The target is a probable nicotinate-nucleotide adenylyltransferase from Chloroflexota, or possibly one domain of it.

Target sequence: MRVGIFGGTFDPVHYGHLKIASLGLRALSLSEVLFVPARNPWMKKNQKISPLGNRKKMLSLALQGFSVFRLYDEPVTSTGESYSIDLVDHIRKQKQFGKAELFLFIGEDHLKTLLCWKDAQKLFSRITLVCFSRQTKDTKPPGLSSINGPNIDVPNANVIEVSVRPIYISGSSIRKAVQQSEPVSFFLTPAVEEYIHIQKLYKN

Starting minibinder (82 residues): MKIEELLEEVEEILEEAKEMMEEYEDKKDNKEFLDAVDEVLDKLQKAGFKYFQIAVEDKDDEDLETAEGVFDEFAPFKRFIQ

Structure prediction before any mutation:
């Protein structure tokens, strides 16, 4: 059993996220992908983040109808902080995942900080890292993906690079478009768009 | 519904949307036309998403590439929905 772990803020979840998960599913022959909304997004301290309840609801709506995508709650820690090692350990304790091969999805921006993560070397021994990188060279035609051998030097880590076509969809662009009453229909699933409208999210 | 039948539906709706966009400048002050555009774009979003879901579940590279291509063609229409 091969399981992807896709952590993020998902504010809101959008087609870019679904494309990444689909790519990981196929390129790595995964059985499923766990979407893990961050309880405490560390990279966005000055930005108002939608309550976790809203982000989880949007995820549930977006993932409805996919048997291979699942919402997974990040564990609550004694310090209230969110760490990948604690998430991986929590997943490993579930009966269905006890012997699963785990694949942690990361973006290129995370590479520079990986060694600073809590118990990084222990984490690296328990999972395979999957770096989704943008296709920036025309050395081979991109399909949906290409899997390169490890050419990313992270000590004692098994890293797989998956090249993706540029994805021009971001949560910040969607939030800005909603605030300005611009259309977002082709960036969001129908159910997520409806939820945003009914709950009046992003209309500050 | 078979994935091929759904793709045919998506392609039909996409062609209808493209025809409406060719007429947009001539009909953009007509409420009945704008309501029809909204209806077609809603159908396109829903059908396209359903096709994407099936392509993901089948784990078929060709179908998924086609589904993503349909979404890339959707992007121009967002600039005309106001």
């Amino acid at each position: 059993m091969r399981v992807g772990i896709f952590g993020g803020t998902f504010d809101p979840v959008h087609y870019g996220h679904l494309k990444i998960a689909s790519l990981g599913l196929r390129a790595l022959s995964l059985s499923e992908v766990l979407f893990v909304p961050a309880r405490n997004p560390w990279m966005k301290k000055n930005q108002k983040i939608s309550p976790l309840g809203n982000r989880k609801k949007m995820l549930s709506l977006a993932l409805q109808g996919f048997s291979v995508f699942r919402l997974y709650d990040e564990p609550v820690t004694s310090t209230g902080e969110s760490y990948s090692i604690d998430l991986v350990d929590h997943i490993r304790k579930q009966k269905q995942f006890g012997k699963a091969e785990l694949f942690l999805f990361i973006g290129e921006d995370h590479l520079k900080t990986l060694l600073c993560w809590k118990d990084a070397q222990k984490l690296f021994s328990r999972i395979t890292l999957v770096c989704f990188s943008r296709q920036t060279k025309d050395t081979k035609p991109p399909g949906l993906s290409s899997i390169n051998g490890p050419n990313i030097d992270v000590p004692n880590a098994n890293v797989i690079e998956v090249s993706v076509r540029p994805i021009y969809i971001s949560g910040s662009s969607i939030r800005k478009a909603v605030q300005q009453s611009e259309p977002v229909s082709f960036f969001l699933t129908p159910a997520v768009e409806e939820y945003i409208h009914i709950q009046k999210l992003y209309k500050n | 519904m078979k994935i091929e039948e759904l793709l045919e539906e998506v392609e039909e709706i996409l062609e209808e949307a493209k025809e409406m966009m060719e007429e947009y400048e001539d009909k953009k002050d007509n409420k009945e036309f704008l309501d029809a555009v909204d209806e077609v774009l809603d159908k396109l979003q829903k059908a396209g998403f359903k096709y994407f879901q099936i392509a993901v579940e089948d784990k078929d590279d060709e179908d998924l590439e086609t589904a993503e291509g349909v979404f890339d063609e959707f992007a121009p229409f967002k600039r005309f929905i106001q």

The site on the target spans a helix running through Y15, L18, K19, S22 and R26, a loop around F66 and S67, and a stretch from P183 to P190 that includes F186. The binder meets it mainly with helices 2 and 3. All structures and binding outcomes here are computed predictions, not measurements.

## Variant 1: Q45A/E68W

For Q45A/E68W, the predicted strength of binding grows. Q45, in helix 2, hydrogen-bonds to target E193 and the backbone of S185 and L188, whereas alanine simply rests against S185 and F186. In helix 3, E68 touches only target K19, while tryptophan also reaches L23 and L144. Covering those leucines plausibly helps, though neither mutation is tested alone. This becomes the current lead.

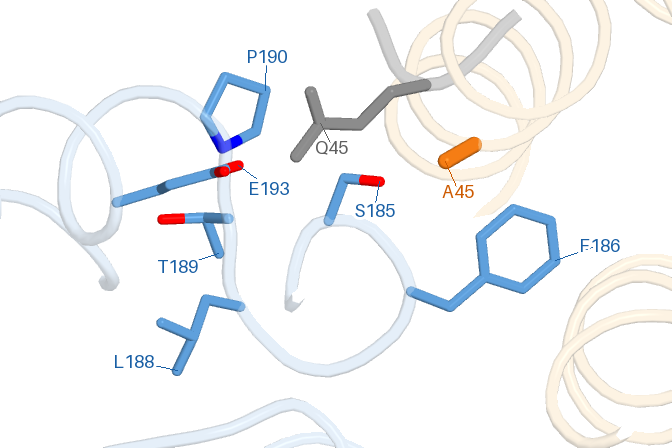
Q45A near target S185, F186, L188 and E193, with the old side chain gray, the new one orange and target residues blue. These views use one predicted model apiece and draw its polar contacts as dashes; the text follows the consensus of the predictions, so the two can differ.

## Variant 2: Q53I/D61G

When Q53I/D61G is applied, predicted binding weakens sharply, and no reliable pose emerges. Isoleucine cannot make the hydrogen bond from Q53 (helix 2) to the backbone of target Q64. Glycine removes the salt bridge from D61 (helix 3) to target R26 and may loosen the helix. Either could be responsible.

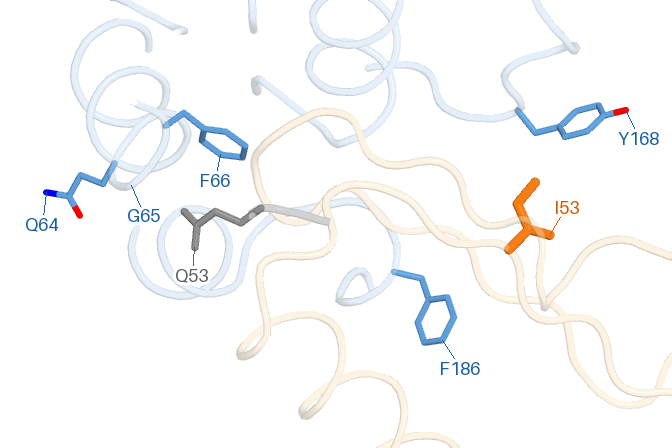
Q53I laid onto the earlier pose, near target Q64, G65 and F66.

## Variant 3: E65Y

Modeling suggests that, upon E65Y, the binder keeps about the same affinity. E65, in helix 3, lies against target L144 and forms a salt bridge with R165; tyrosine only grazes both. That salt bridge seems dispensable, but the mutation is not kept.

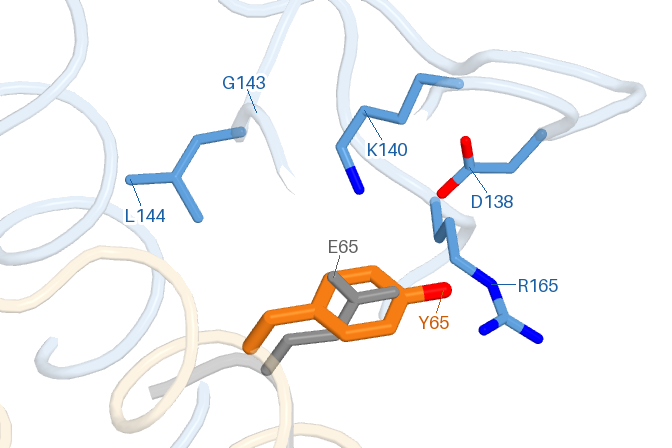
E65Y near target L144 and R165.

## Variant 4: F52Y

For F52Y, predicted binding drops steeply. F52, in helix 2, sits among target L18, S22 and F66, and with tyrosine the complex cannot be placed confidently. A hydroxyl is probably costly to accommodate in this largely nonpolar spot.

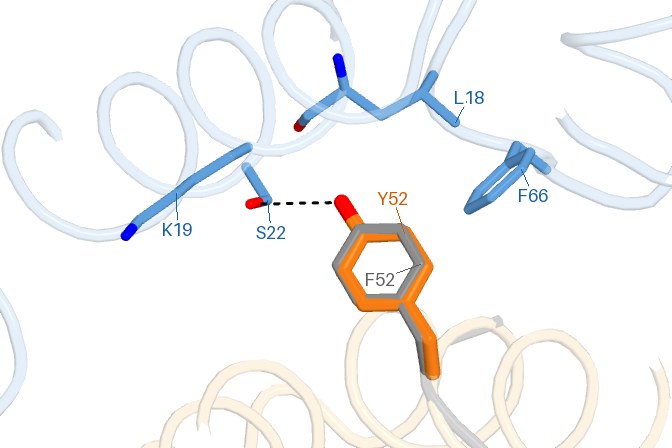
F52Y near target L18, S22 and F66.

## Variant 5: L44K/F74E

With L44K/F74E, binding is expected to weaken. Binder L44 (helix 2) and F74 (helix 3) both lean on target F186. Neither charged replacement holds a lasting contact, and binder A45 loses F186 too. That ring likely prefers nonpolar neighbors.

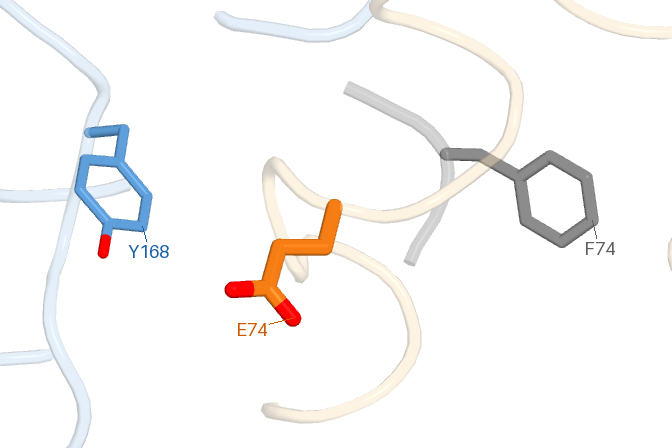
F74E near target Y168, with the old binder laid onto the new pose.

## Variant 6: E57T/W68F

Modeling suggests that E57T/W68F costs the binder much of its affinity. E57, in helix 2, lies against target F66 and hydrogen-bonds to both the side chain and backbone of S67, while W68 covers target K19, L23 and L144. Both replacements are smaller and may fall short, but with no trustworthy pose their effects cannot be separated.

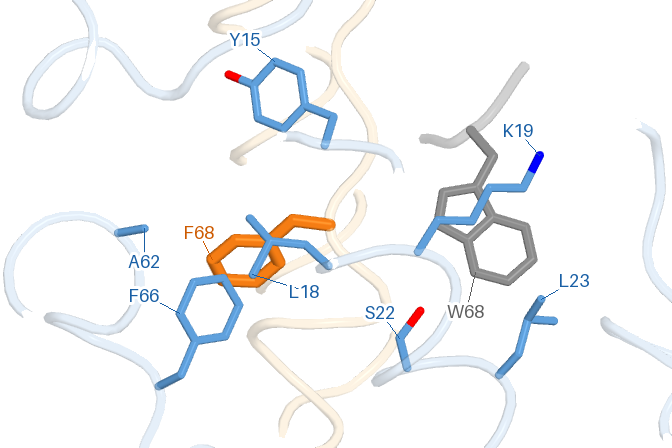
W68F laid onto the earlier pose, near target K19, S22 and L23.

## Variant 7: E57S

For E57S, the computed strength of binding shrinks greatly. Serine scarcely reaches target S67, so the hydrogen bonds and the F66 contact disappear. This single mutation suggests that glutamate's length and carboxylate anchor the binder to the loop, and that E57T could have been enough to undo variant 6.

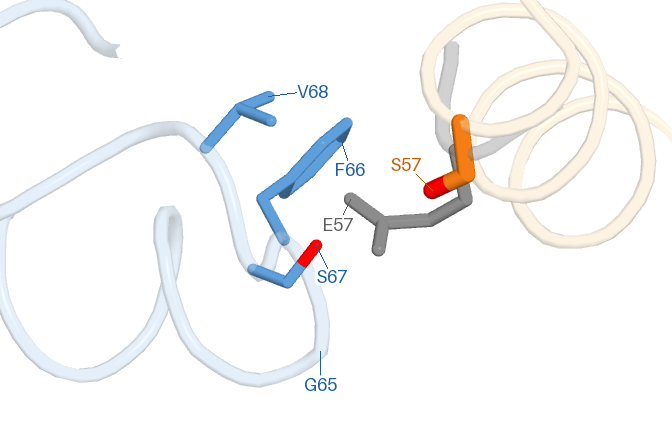
E57S near target F66 and S67.

## Variant 8: K78R

When K78R is applied, predicted binding stays about level. In the current lead, K78 sits in the binder's C-terminal loop and only brushes target P183. Arginine keeps the charge and finds no stable partner, so little changes and the lysine stays.

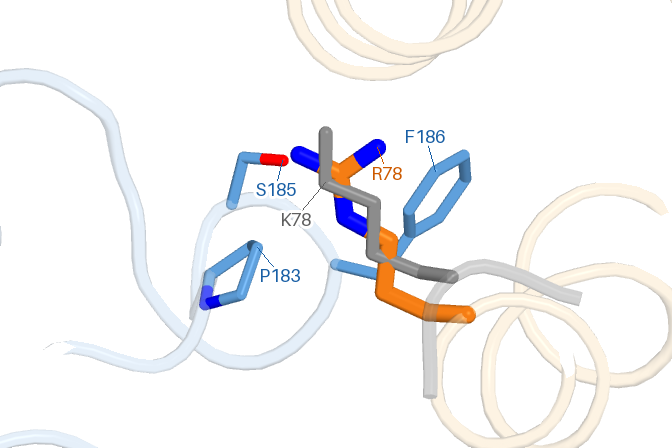
K78R near target P183, S185 and F186.

## Variant 9: E65H

Modeling suggests that, upon E65H, the binder loses affinity. Histidine gives up the contact with target L144 and the salt bridge to R165, which it now barely meets. Tyrosine loses much the same without a penalty, so the contacts don't explain the difference.

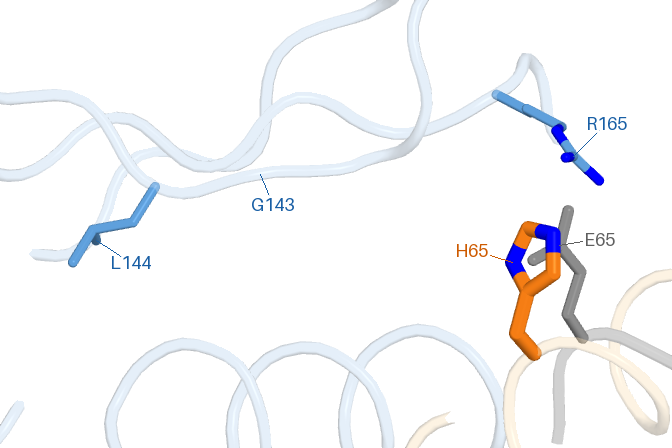
E65H near target L144 and R165.

## Variant 10: F49A/Q53E

For F49A/Q53E, predicted binding falls a long way. F49, in helix 2, spans target Y15, F66, T189 and P190, and alanine keeps only P190. E53 stays against target G65 and F66 but lacks the hydrogen bond to Q64. The missing ring is the likelier cause, though this pair alone cannot show it.

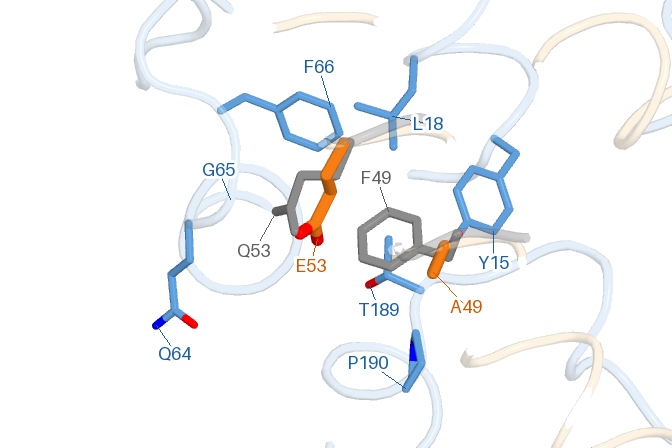
F49A/Q53E near target Y15, Q64, F66 and P190.

## Variant 11: V56A/D61Y

With V56A/D61Y, binding should be far weaker, and the prediction settles on no dependable pose. Alanine shortens V56, which packs from helix 2 against target F66 and F69, and tyrosine removes the charge that pairs with target R26. Both D61 replacements fare badly, but each comes with a second mutation.

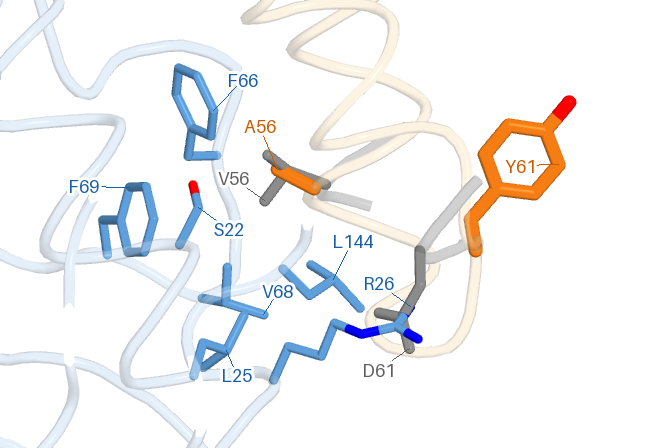
V56A/D61Y near target R26, F66 and F69.

## Variant 12: F52Y/F71L

Modeling suggests that F52Y/F71L lowers affinity. This time Y52 has a pose, touching target L18 and F66 and hydrogen-bonding to S22 and the L18 backbone. L71, in helix 3, keeps the contact F71 makes with target Y15. The loss is milder than with F52Y alone, perhaps because leucine leaves more room, but the new hydrogen bonds still don't bring it level with the current lead.

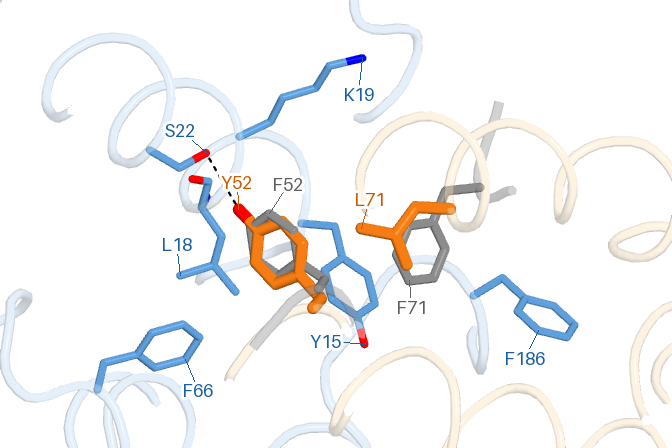
F52Y/F71L near target Y15, L18, S22 and F66.

## Variant 13: F74Y

For F74Y, the predicted strength of binding persists. Tyrosine meets target F186 as phenylalanine does, so a hydroxyl appears tolerable here. With no clear gain, the current lead stands.

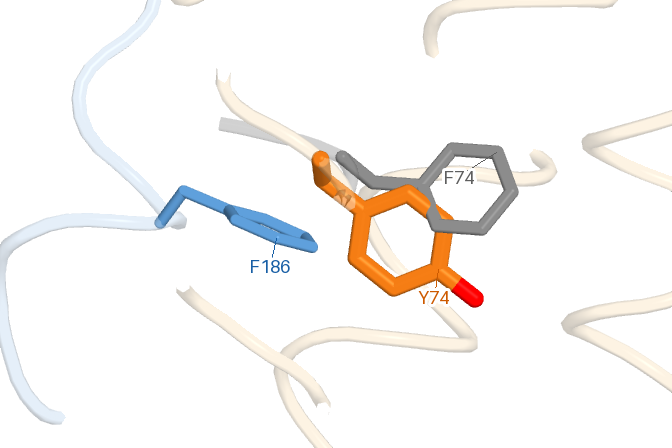
F74Y beside target F186.

## Variant 14: F49Y/E57F

When F49Y/E57F is applied, predicted binding weakens drastically, leaving no credible pose. Position 49 brings a hydroxyl to the patch around target Y15 and F66, and position 57 can no longer hydrogen-bond to target S67. Given E57S, the latter may suffice, so F49Y cannot be judged separately.

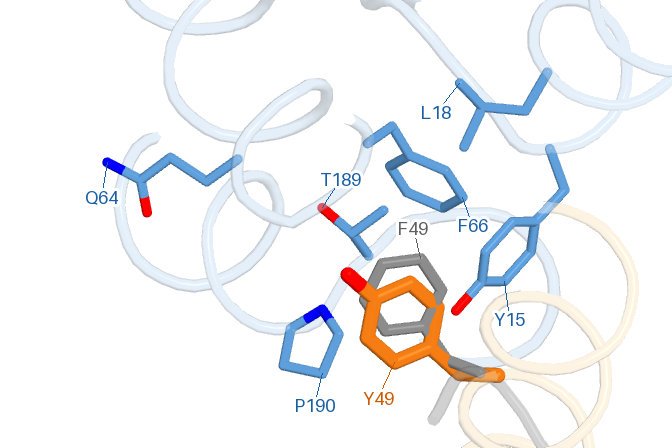
F49Y near target Y15, F66, T189 and P190.

## Variant 15: Q53E

Modeling suggests that, upon Q53E, the binder gains affinity. Glutamate stays against target G65 and F66 while dropping the hydrogen bond to Q64, and binder F49 trades target F66 and P190 for L188. These contacts don't account for the gain, but the result points to F49A as the problem in variant 10. Q53E joins the current lead.

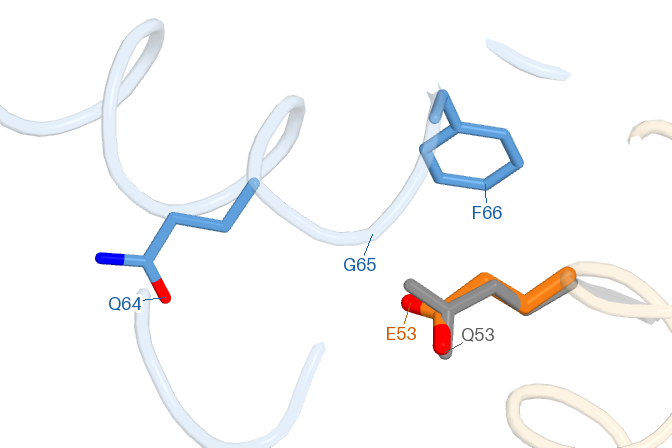
Q53E near target Q64, G65 and F66.

## Variant 16: F74A/Q82H

For F74A/Q82H, predicted binding strengthens. A74 still touches target F186, and the terminal H82 hydrogen-bonds to target E182, where Q82 had no regular partner. Binder R79 picks up target P183 and F80 picks up F186, while K78 leaves F187. The smaller alanine may let the tail settle closer, though the credit cannot be divided. Both mutations are kept.

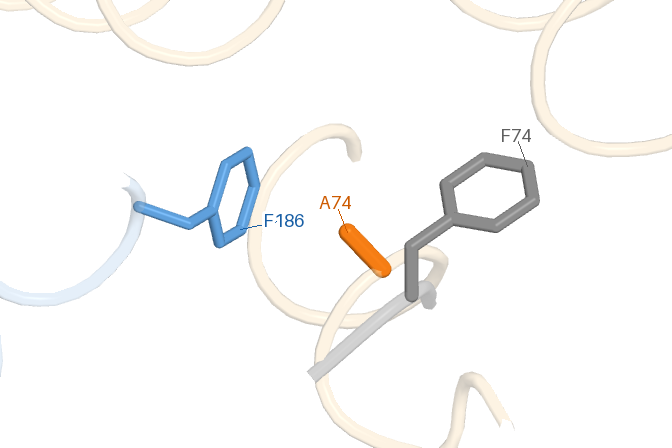
F74A beside target F186.

## What the predictions favor

The best design is Q45A/Q53E/E68W/F74A/Q82H, with a confidently modeled interface and far better predicted binding than the start.

Final sequence: MKIEELLEEVEEILEEAKEMMEEYEDKKDNKEFLDAVDEVLDKLAKAGFKYFEIAVEDKDDEDLETAWGVFDEAAPFKRFIH

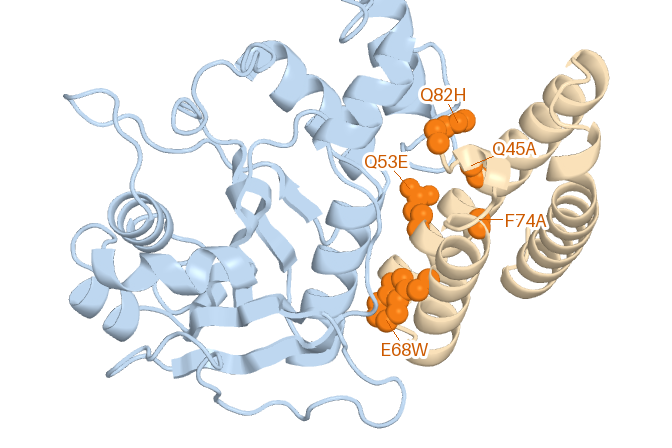
The final complex, with the target pale blue, the binder pale orange and side chains that differ from the start as orange spheres.

The predictions favor a nonpolar core on helix 2: phenylalanines at 49 and 52 against target Y15, L18 and F66, with V56 beside target F66 and F69. E57, hydrogen-bonded to target S67, is the best-supported polar anchor, and glutamate also beats glutamine at 53. On helix 3, the best design has W68 over target K19, S22 and L23 and D61 paired with R26, though both are tested only in combinations.

Target F186 appears to want nonpolar company from binder positions 44, 45, 74 and 80, without needing a ring at 74. In the tail, R79 and H82 supply polar partners for target E182.

The changes to avoid are shortening E57, shrinking F49, adding a hydroxyl at 52, histidine at 65, and charging 44 and 74 together. Hydrogen bonds alone are a poor guide, since two of the predicted improvements give some up.